The binder, a nanobody, covered a surface made of two helices, a strand and a loop on a DUF2007 domain-containing protein from Flavobacterium. All structures and binding effects here were computed, so they are plausible estimates rather than measurements.

Target: MALVKVYSGSEIEVAPVKAVLEEAGINPVVKNNVQSATLAGFGSFGQAMELYVEGYEADKAKTLITNYIK

Starting nanobody: QVQLQESGGGLVQPGGSLRLSCAASGSDLFLHPLGWYRQAPGKQRELVAAITVFGRTDYADSVKGRFTISRDNAKNTVYLQMNSLKPEDTAVYYCTAQDIFTGPIYWGQGTQVTVSS

A model of the two together, with the target as the first chain:
Amino acid sequence: MALVKVYSGSEIEVAPVKAVLEEAGINPVVKNNVQSATLAGFGSFGQAMELYVEGYEADKAKTLITNYIK
Amino acid sequence: QVQLQESGGGLVQPGGSLRLSCAASGSDLFLHPLGWYRQAPGKQRELVAAITVFGRTDYADSVKGRFTISRDNAKNTVYLQMNSLKPEDTAVYYCTAQDIFTGPIYWGQGTQVTVSS
């Protein structure tokens, strides 16, 4: 199905978020979007690393990420 | 639905300091990368400083070593400490927030900073 973005950050910051999803059985696709000029990715200050999941996994992924950041 | 309100701008002499504050309402900031942009008359808006949800900061080359961004999630506030101000720093400064799940970027109304003799 369609991939949905659930996180954006630097390469260093995206790694632990990816691990949280993988521990829950979600296997995100990692993309490097250098044209993204968003605060989430900091594209104008560095590389924008993005995590995408299948649409049916998006709500669970967002919940896991929210709980991890809290 | 995040509403942002800047304060702390004003007139200052070269070499002086100002601290900008930006209070948020409508949502908790802990899920938002935060930033400060500025726009001088006749120029494009530029990103000055940014802070991630994990606290990593980054700065435009023109302000590194002089400006410091910080966040206080308990007060739902982001700050920009501006030291060693130069006339070139004169601009309207806007605070911004974006949801990490690709939500829209929210902008404050702006606060004027003028660095002049």

Numbering is sequential along each chain, without an antibody scheme. Each step changed the best binder so far, the template, and was compared with it.

## Step 1: p.Phe30Asp + p.Gly35Leu

In CDR1, Phe30 lay against target Ile69 and Lys70, while Gly35 had no lasting contact. Predicted binding was essentially unchanged, so the template stayed. Asp30 kept only Lys70 and Leu35 found no partner, suggesting that the ring was dispensable.

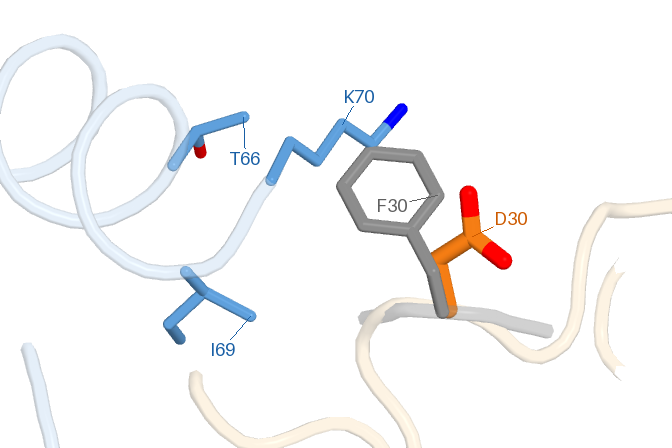
p.Phe30Asp with target Thr66, Ile69 and Lys70, showing the old side chain gray, the new one orange and the target blue. Each close-up shows one of several predicted models, with close polar atoms joined by dashes; the text counts only contacts that most of the models share.

## Step 2: p.Phe30Tyr + p.Ala50Ile + p.Asp58Phe

Phe30 touched target Ile69 and Lys70; in CDR2, Ala50 met target Phe42 and Asp58 met target Phe45. The variant came out behind in the prediction. It could not be placed reliably, perhaps because larger side chains crowded the target loop.

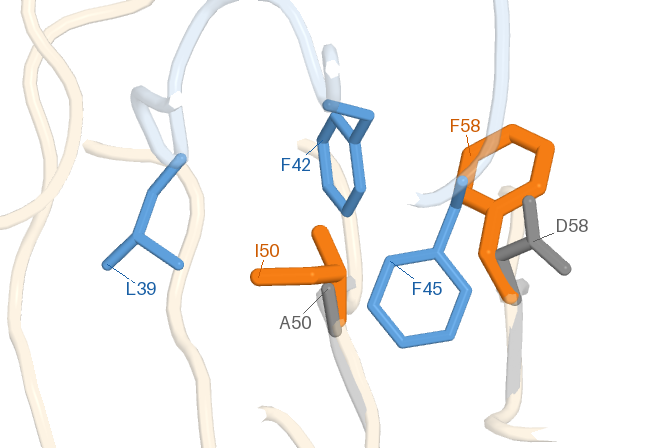
p.Ala50Ile + p.Asp58Phe overlaid on the template's pose, with target Leu39, Phe42 and Phe45.

## Step 3: p.Asp58Tyr + p.Gln98Thr

Asp58 rested on target Phe45, and Gln98 in CDR3 had no regular partner. Predicted binding was reduced. The binding geometry was again uncertain, hinting that a ring at 58 fitted poorly.

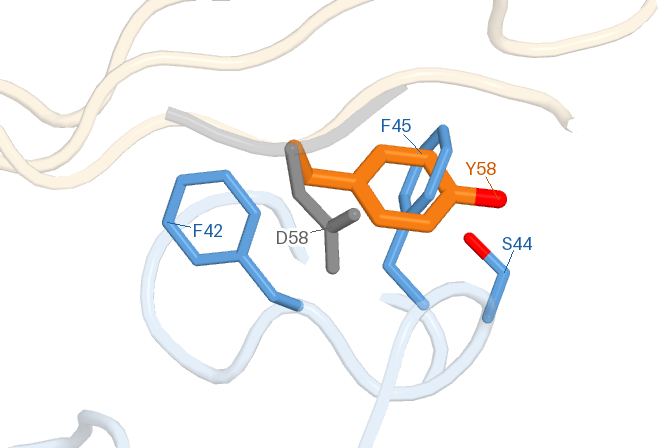
p.Asp58Tyr overlaid on the template's pose, with target Phe42, Ser44 and Phe45.

## Step 4: p.Pro33Asp + p.Gln98Glu

Neither Pro33 in CDR1 nor Gln98 consistently reached the target. The modelled interaction got stronger, and this became the template.

Asp33 touched target Leu39, while Glu98 met target Thr38 and hydrogen-bonded to the Leu39 backbone. Binder Leu47, Thr52 and Asp58 also gained loop contacts. Holding that loop probably outweighed repulsion between Asp33 and nearby target Glu13.

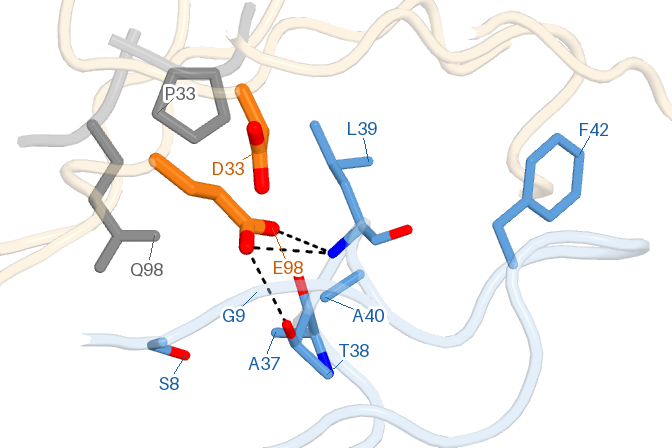
p.Pro33Asp + p.Gln98Glu with target Ser8, Thr38 and Leu39.

## Step 5: p.Leu34Ala + p.Ile100Val + p.Phe101Leu

Leu34 in CDR1 grazed target Leu39. In CDR3, Ile100 touched target Tyr7 and paired backbones with Ser8, while Phe101 covered target Val6, Lys62 and Ile65. Predicted binding improved, and all three changes were kept.

Ala34 and Val100 preserved their contacts. Leu101 lost Val6 but formed a backbone hydrogen bond with Tyr7, and binder Thr96 reached Leu39. Smaller side chains may have let CDR3 settle against the strand.

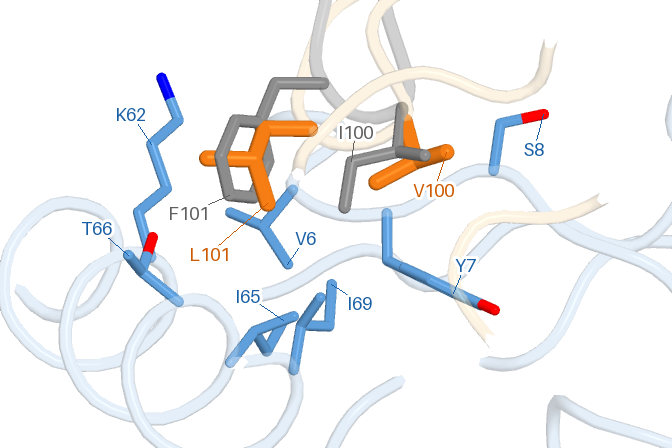
p.Ile100Val + p.Phe101Leu with target Val6, Tyr7, Ser8, Lys62 and Ile65.

## Step 6: p.Thr52Arg + p.Val100Phe + p.Leu101Tyr

Thr52 in CDR2 hydrogen-bonded to target Glu13 and touched Phe45; Val100 and Leu101 held the target strand. This variant came out far behind in the prediction. No dependable complex emerged, plausibly because all three replacements added bulk at close contacts.

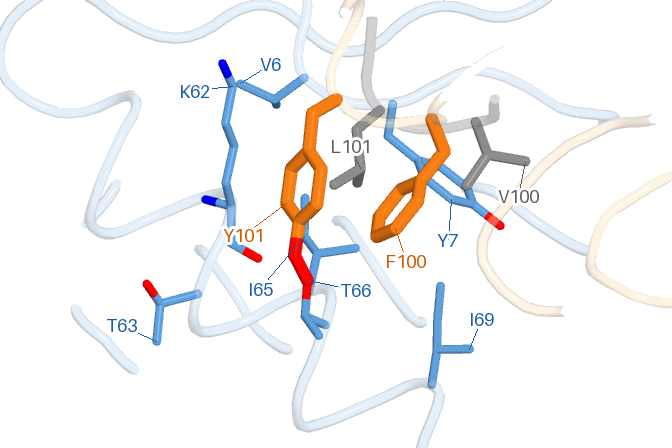
p.Val100Phe + p.Leu101Tyr with target Val6, Tyr7, Lys62 and Ile65.

## Step 7: p.Leu31Phe + p.Gly35Ala

In CDR1, Leu31 sat on target Thr66 and Ile69, and Gly35 brushed target Leu39. The modelled interaction got weaker.

Phe31 added target Lys70, and Ala35 skimmed target Thr38 and Leu39. Binder Tyr37 and Ala50 gained loop contacts, but binder Leu47 and Thr96 lost Leu39, and Phe30 lost Thr66. The extra volume may have shifted the fit.

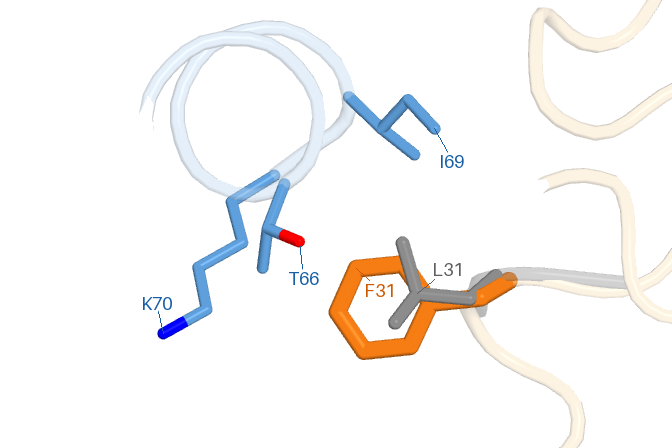
p.Leu31Phe with target Thr66, Ile69 and Lys70.

## Step 8: p.Thr102Asp

Thr102 in CDR3 leaned on target Lys62. The prediction came out about level, leaving the template in place. Asp102 formed a salt bridge with target Lys5, while binder Phe30 lost target Ile69. Surface salt bridges often add little because water competes for both charges.

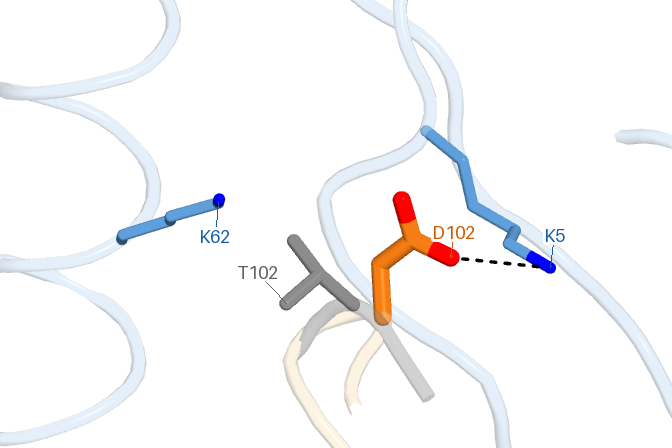
p.Thr102Asp with target Lys5 and Lys62.

## Step 9: p.Arg56Ser + p.Asp58Leu + p.Leu101Tyr

Arg56 in CDR2 touched target Ile12 and formed a salt bridge with Glu13. Asp58 hydrogen-bonded to target Ser44 beside Phe42 and Phe45, and Leu101 engaged target Tyr7, Lys62 and Ile65. Predicted binding was sharply reduced. The pose was unreliable, but removing two polar anchors was a plausible cause, as was tyrosine's bulk.

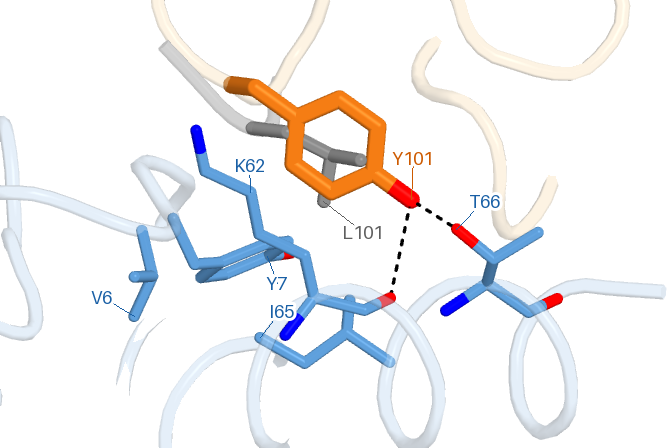
p.Leu101Tyr with target Tyr7, Lys62 and Ile65.

## Step 10: p.Thr102Asp + p.Pro104Glu

Thr102 still touched target Lys62, while Pro104, also in CDR3, had no stable contact. The pair came out ahead in the prediction and entered the template.

Asp102 only grazed target Lys5, and Glu104 found no partner. Since p.Thr102Asp alone had been neutral, p.Pro104Glu apparently made the difference in this combination, though the contacts did not explain how.

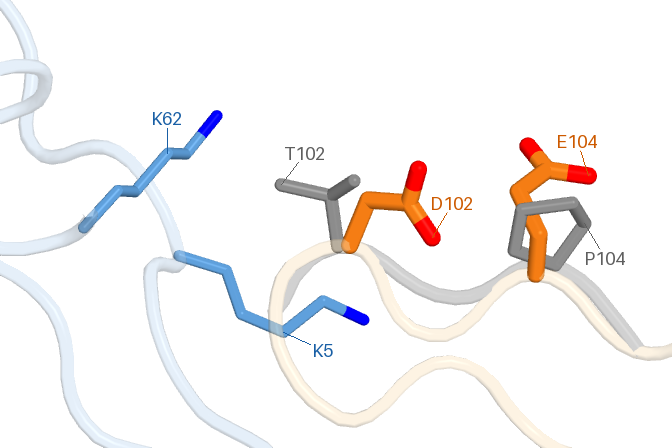
p.Thr102Asp + p.Pro104Glu with target Lys5 and Lys62.

## Step 11: p.Leu31Asp + p.Phe54Glu

Leu31 contacted target Thr66 and Ile69; Phe54 in CDR2 nestled among target Glu13, Val17, Tyr68 and Ile69. The modelled interaction got much weaker. Asp31 scarcely reached Ile69, and Glu54 retained only the like-charged Glu13. Carboxylates presumably suited this largely hydrophobic patch poorly.

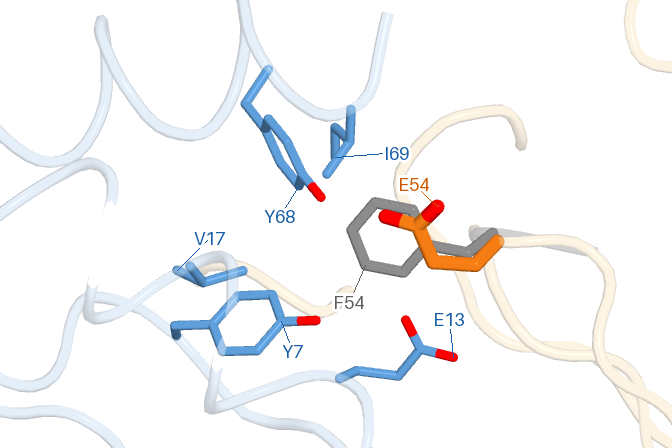
p.Phe54Glu with target Glu13, Val17, Tyr68 and Ile69.

## Step 12: p.Asp33Leu + p.Ala50Trp + p.Val53Met

Asp33 met target Leu39, Ala50 faced target Phe42 and Phe45, and Val53 in CDR2 touched target Ile69. The prediction put this variant far behind. Its placement was uncertain; tryptophan may have been too large for alanine's space.

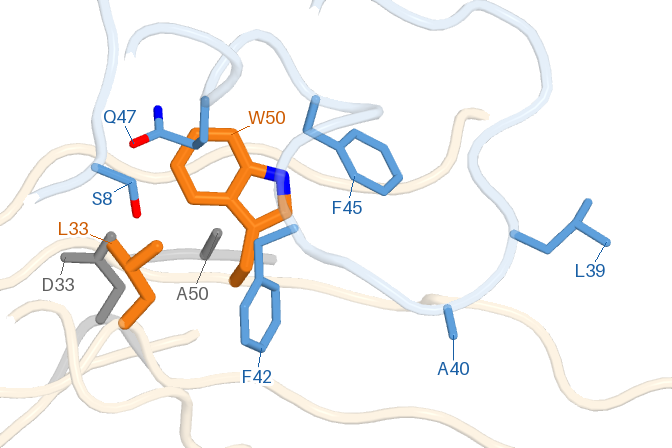
p.Asp33Leu + p.Ala50Trp with target Leu39, Phe42 and Phe45.

## Step 13: p.Phe54Tyr + p.Asp58Thr

Phe54 lay against both target helices, and Asp58 held target Phe42, Ser44 and Phase45's neighboring ring. Predicted binding was reduced. Thr58 preserved those contacts, but Tyr54 lost target Val17, and binder Asp33 came near target Glu13. The added ring hydroxyl was a suspect, although neither change was tested alone.

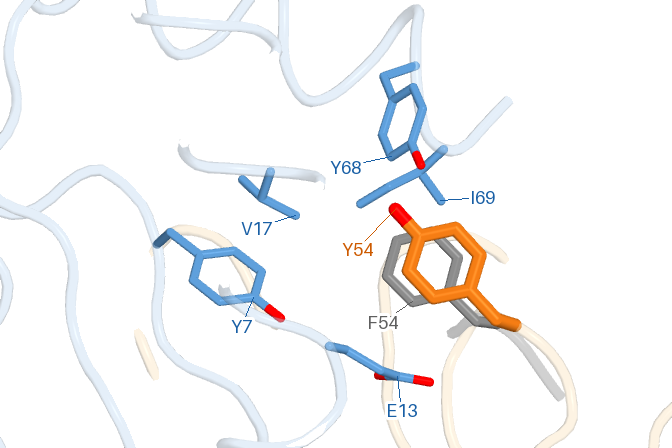
p.Phe54Tyr with target Glu13, Val17, Tyr68 and Ile69.

## Step 14: p.Asp99Phe

Asp99 in CDR3 had no persistent target contact. Replacing it made the modelled interaction stronger, and the change was kept. Phe99 had no partner either, but binder Glu98 hydrogen-bonded to target Ser8, Leu101 pressed on target Lys62, and the Asp102 backbone bonded to target Lys5. The effect was probably indirect, through CDR3's shape.

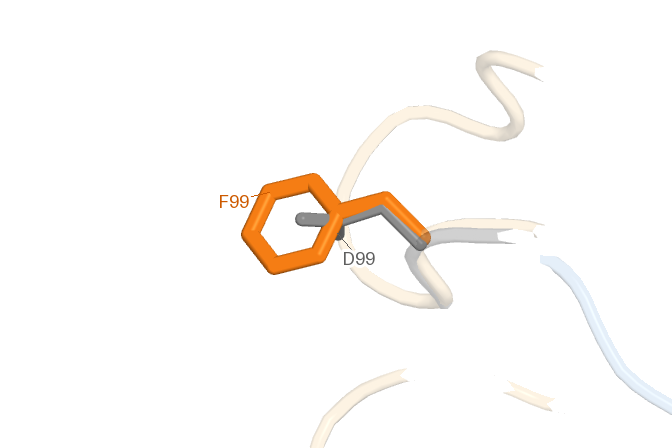
p.Asp99Phe, with no target residue near enough to draw.

## Step 15: p.Thr96Trp + p.Gly103Thr

In CDR3, Thr96 rested on target Leu39, and Gly103 brushed target Lys5 and Ser8. Predicted binding was greatly reduced. Trp96 switched to target Phe42 and Thr103 met Lys5, while binder Leu47, Arg56 and Asp58 lost packing. The added bulk likely pried the interface apart.

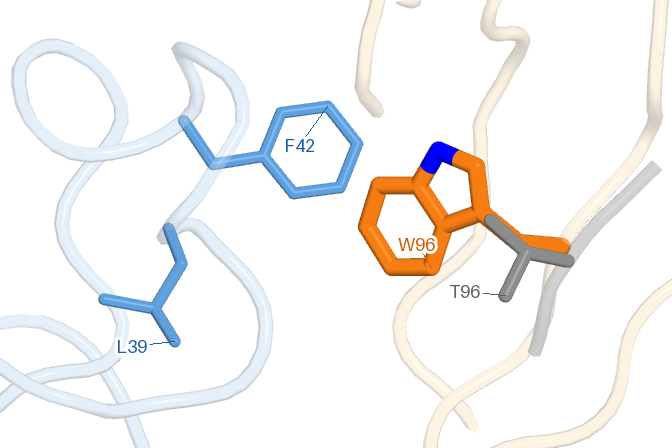
p.Thr96Trp with target Leu39 and Phe42.

## Step 16: p.Asp28Glu + p.Leu29Ile + p.Gly55Asp

Asp28 and Leu29 in CDR1 and Gly55 in CDR2 all lacked lasting contacts. The variant fell far behind in the prediction. The replacements made none either, but binder Glu98 lost its hydrogen bond to target Leu39. Direct contacts offered no explanation; losing glycine's flexibility may have distorted CDR2.

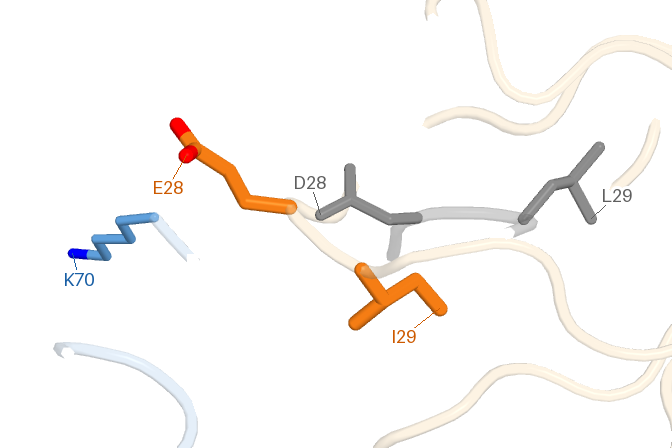
p.Asp28Glu + p.Leu29Ile with target Lys70, the template overlaid on the variant's pose.

## What the predictions favored

The best design came from step 14, retained the changes from steps 4, 5 and 10, and finished far ahead of the start in the prediction, with a confidently modelled interface.

Final nanobody: QVQLQESGGGLVQPGGSLRLSCAASGSDLFLHDAGWYRQAPGKQRELVAAITVFGRTDYADSVKGRFTISRDNAKNTVYLQMNSLKPEDTAVYYCTAEFVLDGEIYWGQGTQVTVSS

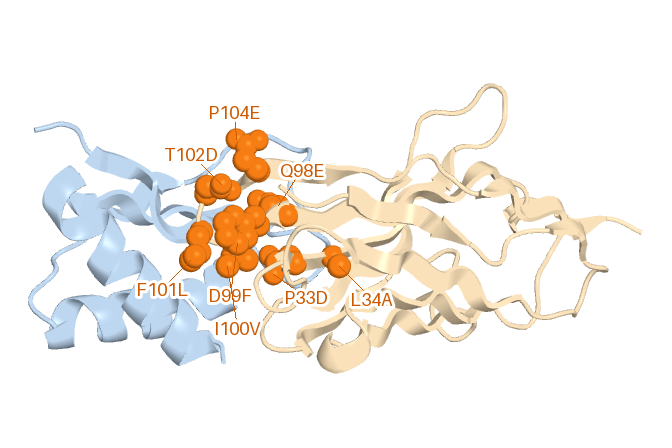
The final complex, with the target pale blue, the binder pale orange and changed side chains as orange spheres.

Against the target helices, the predictions favored hydrophobic binder residues at 31, 53 and 54, with Thr52 and Arg56 supplying polar partners for target Glu13. The target loop suited a small Ala50, packing from binder Asp33, Leu47 and Thr96, and hydrogen bonds from Asp58 and Glu98. Along the strand, they favored modest aliphatic residues at binder positions 100 and 101, with backbone pairing. Binder Phe99 and Glu104 seemed to help indirectly.

Most changes came in groups, so the warnings are tentative: avoid acids at binder positions 31 and 54, avoid bulky replacements at 50, 52, 58, 96, 100 and 101, and do not assume that a residue without target contacts is free to change.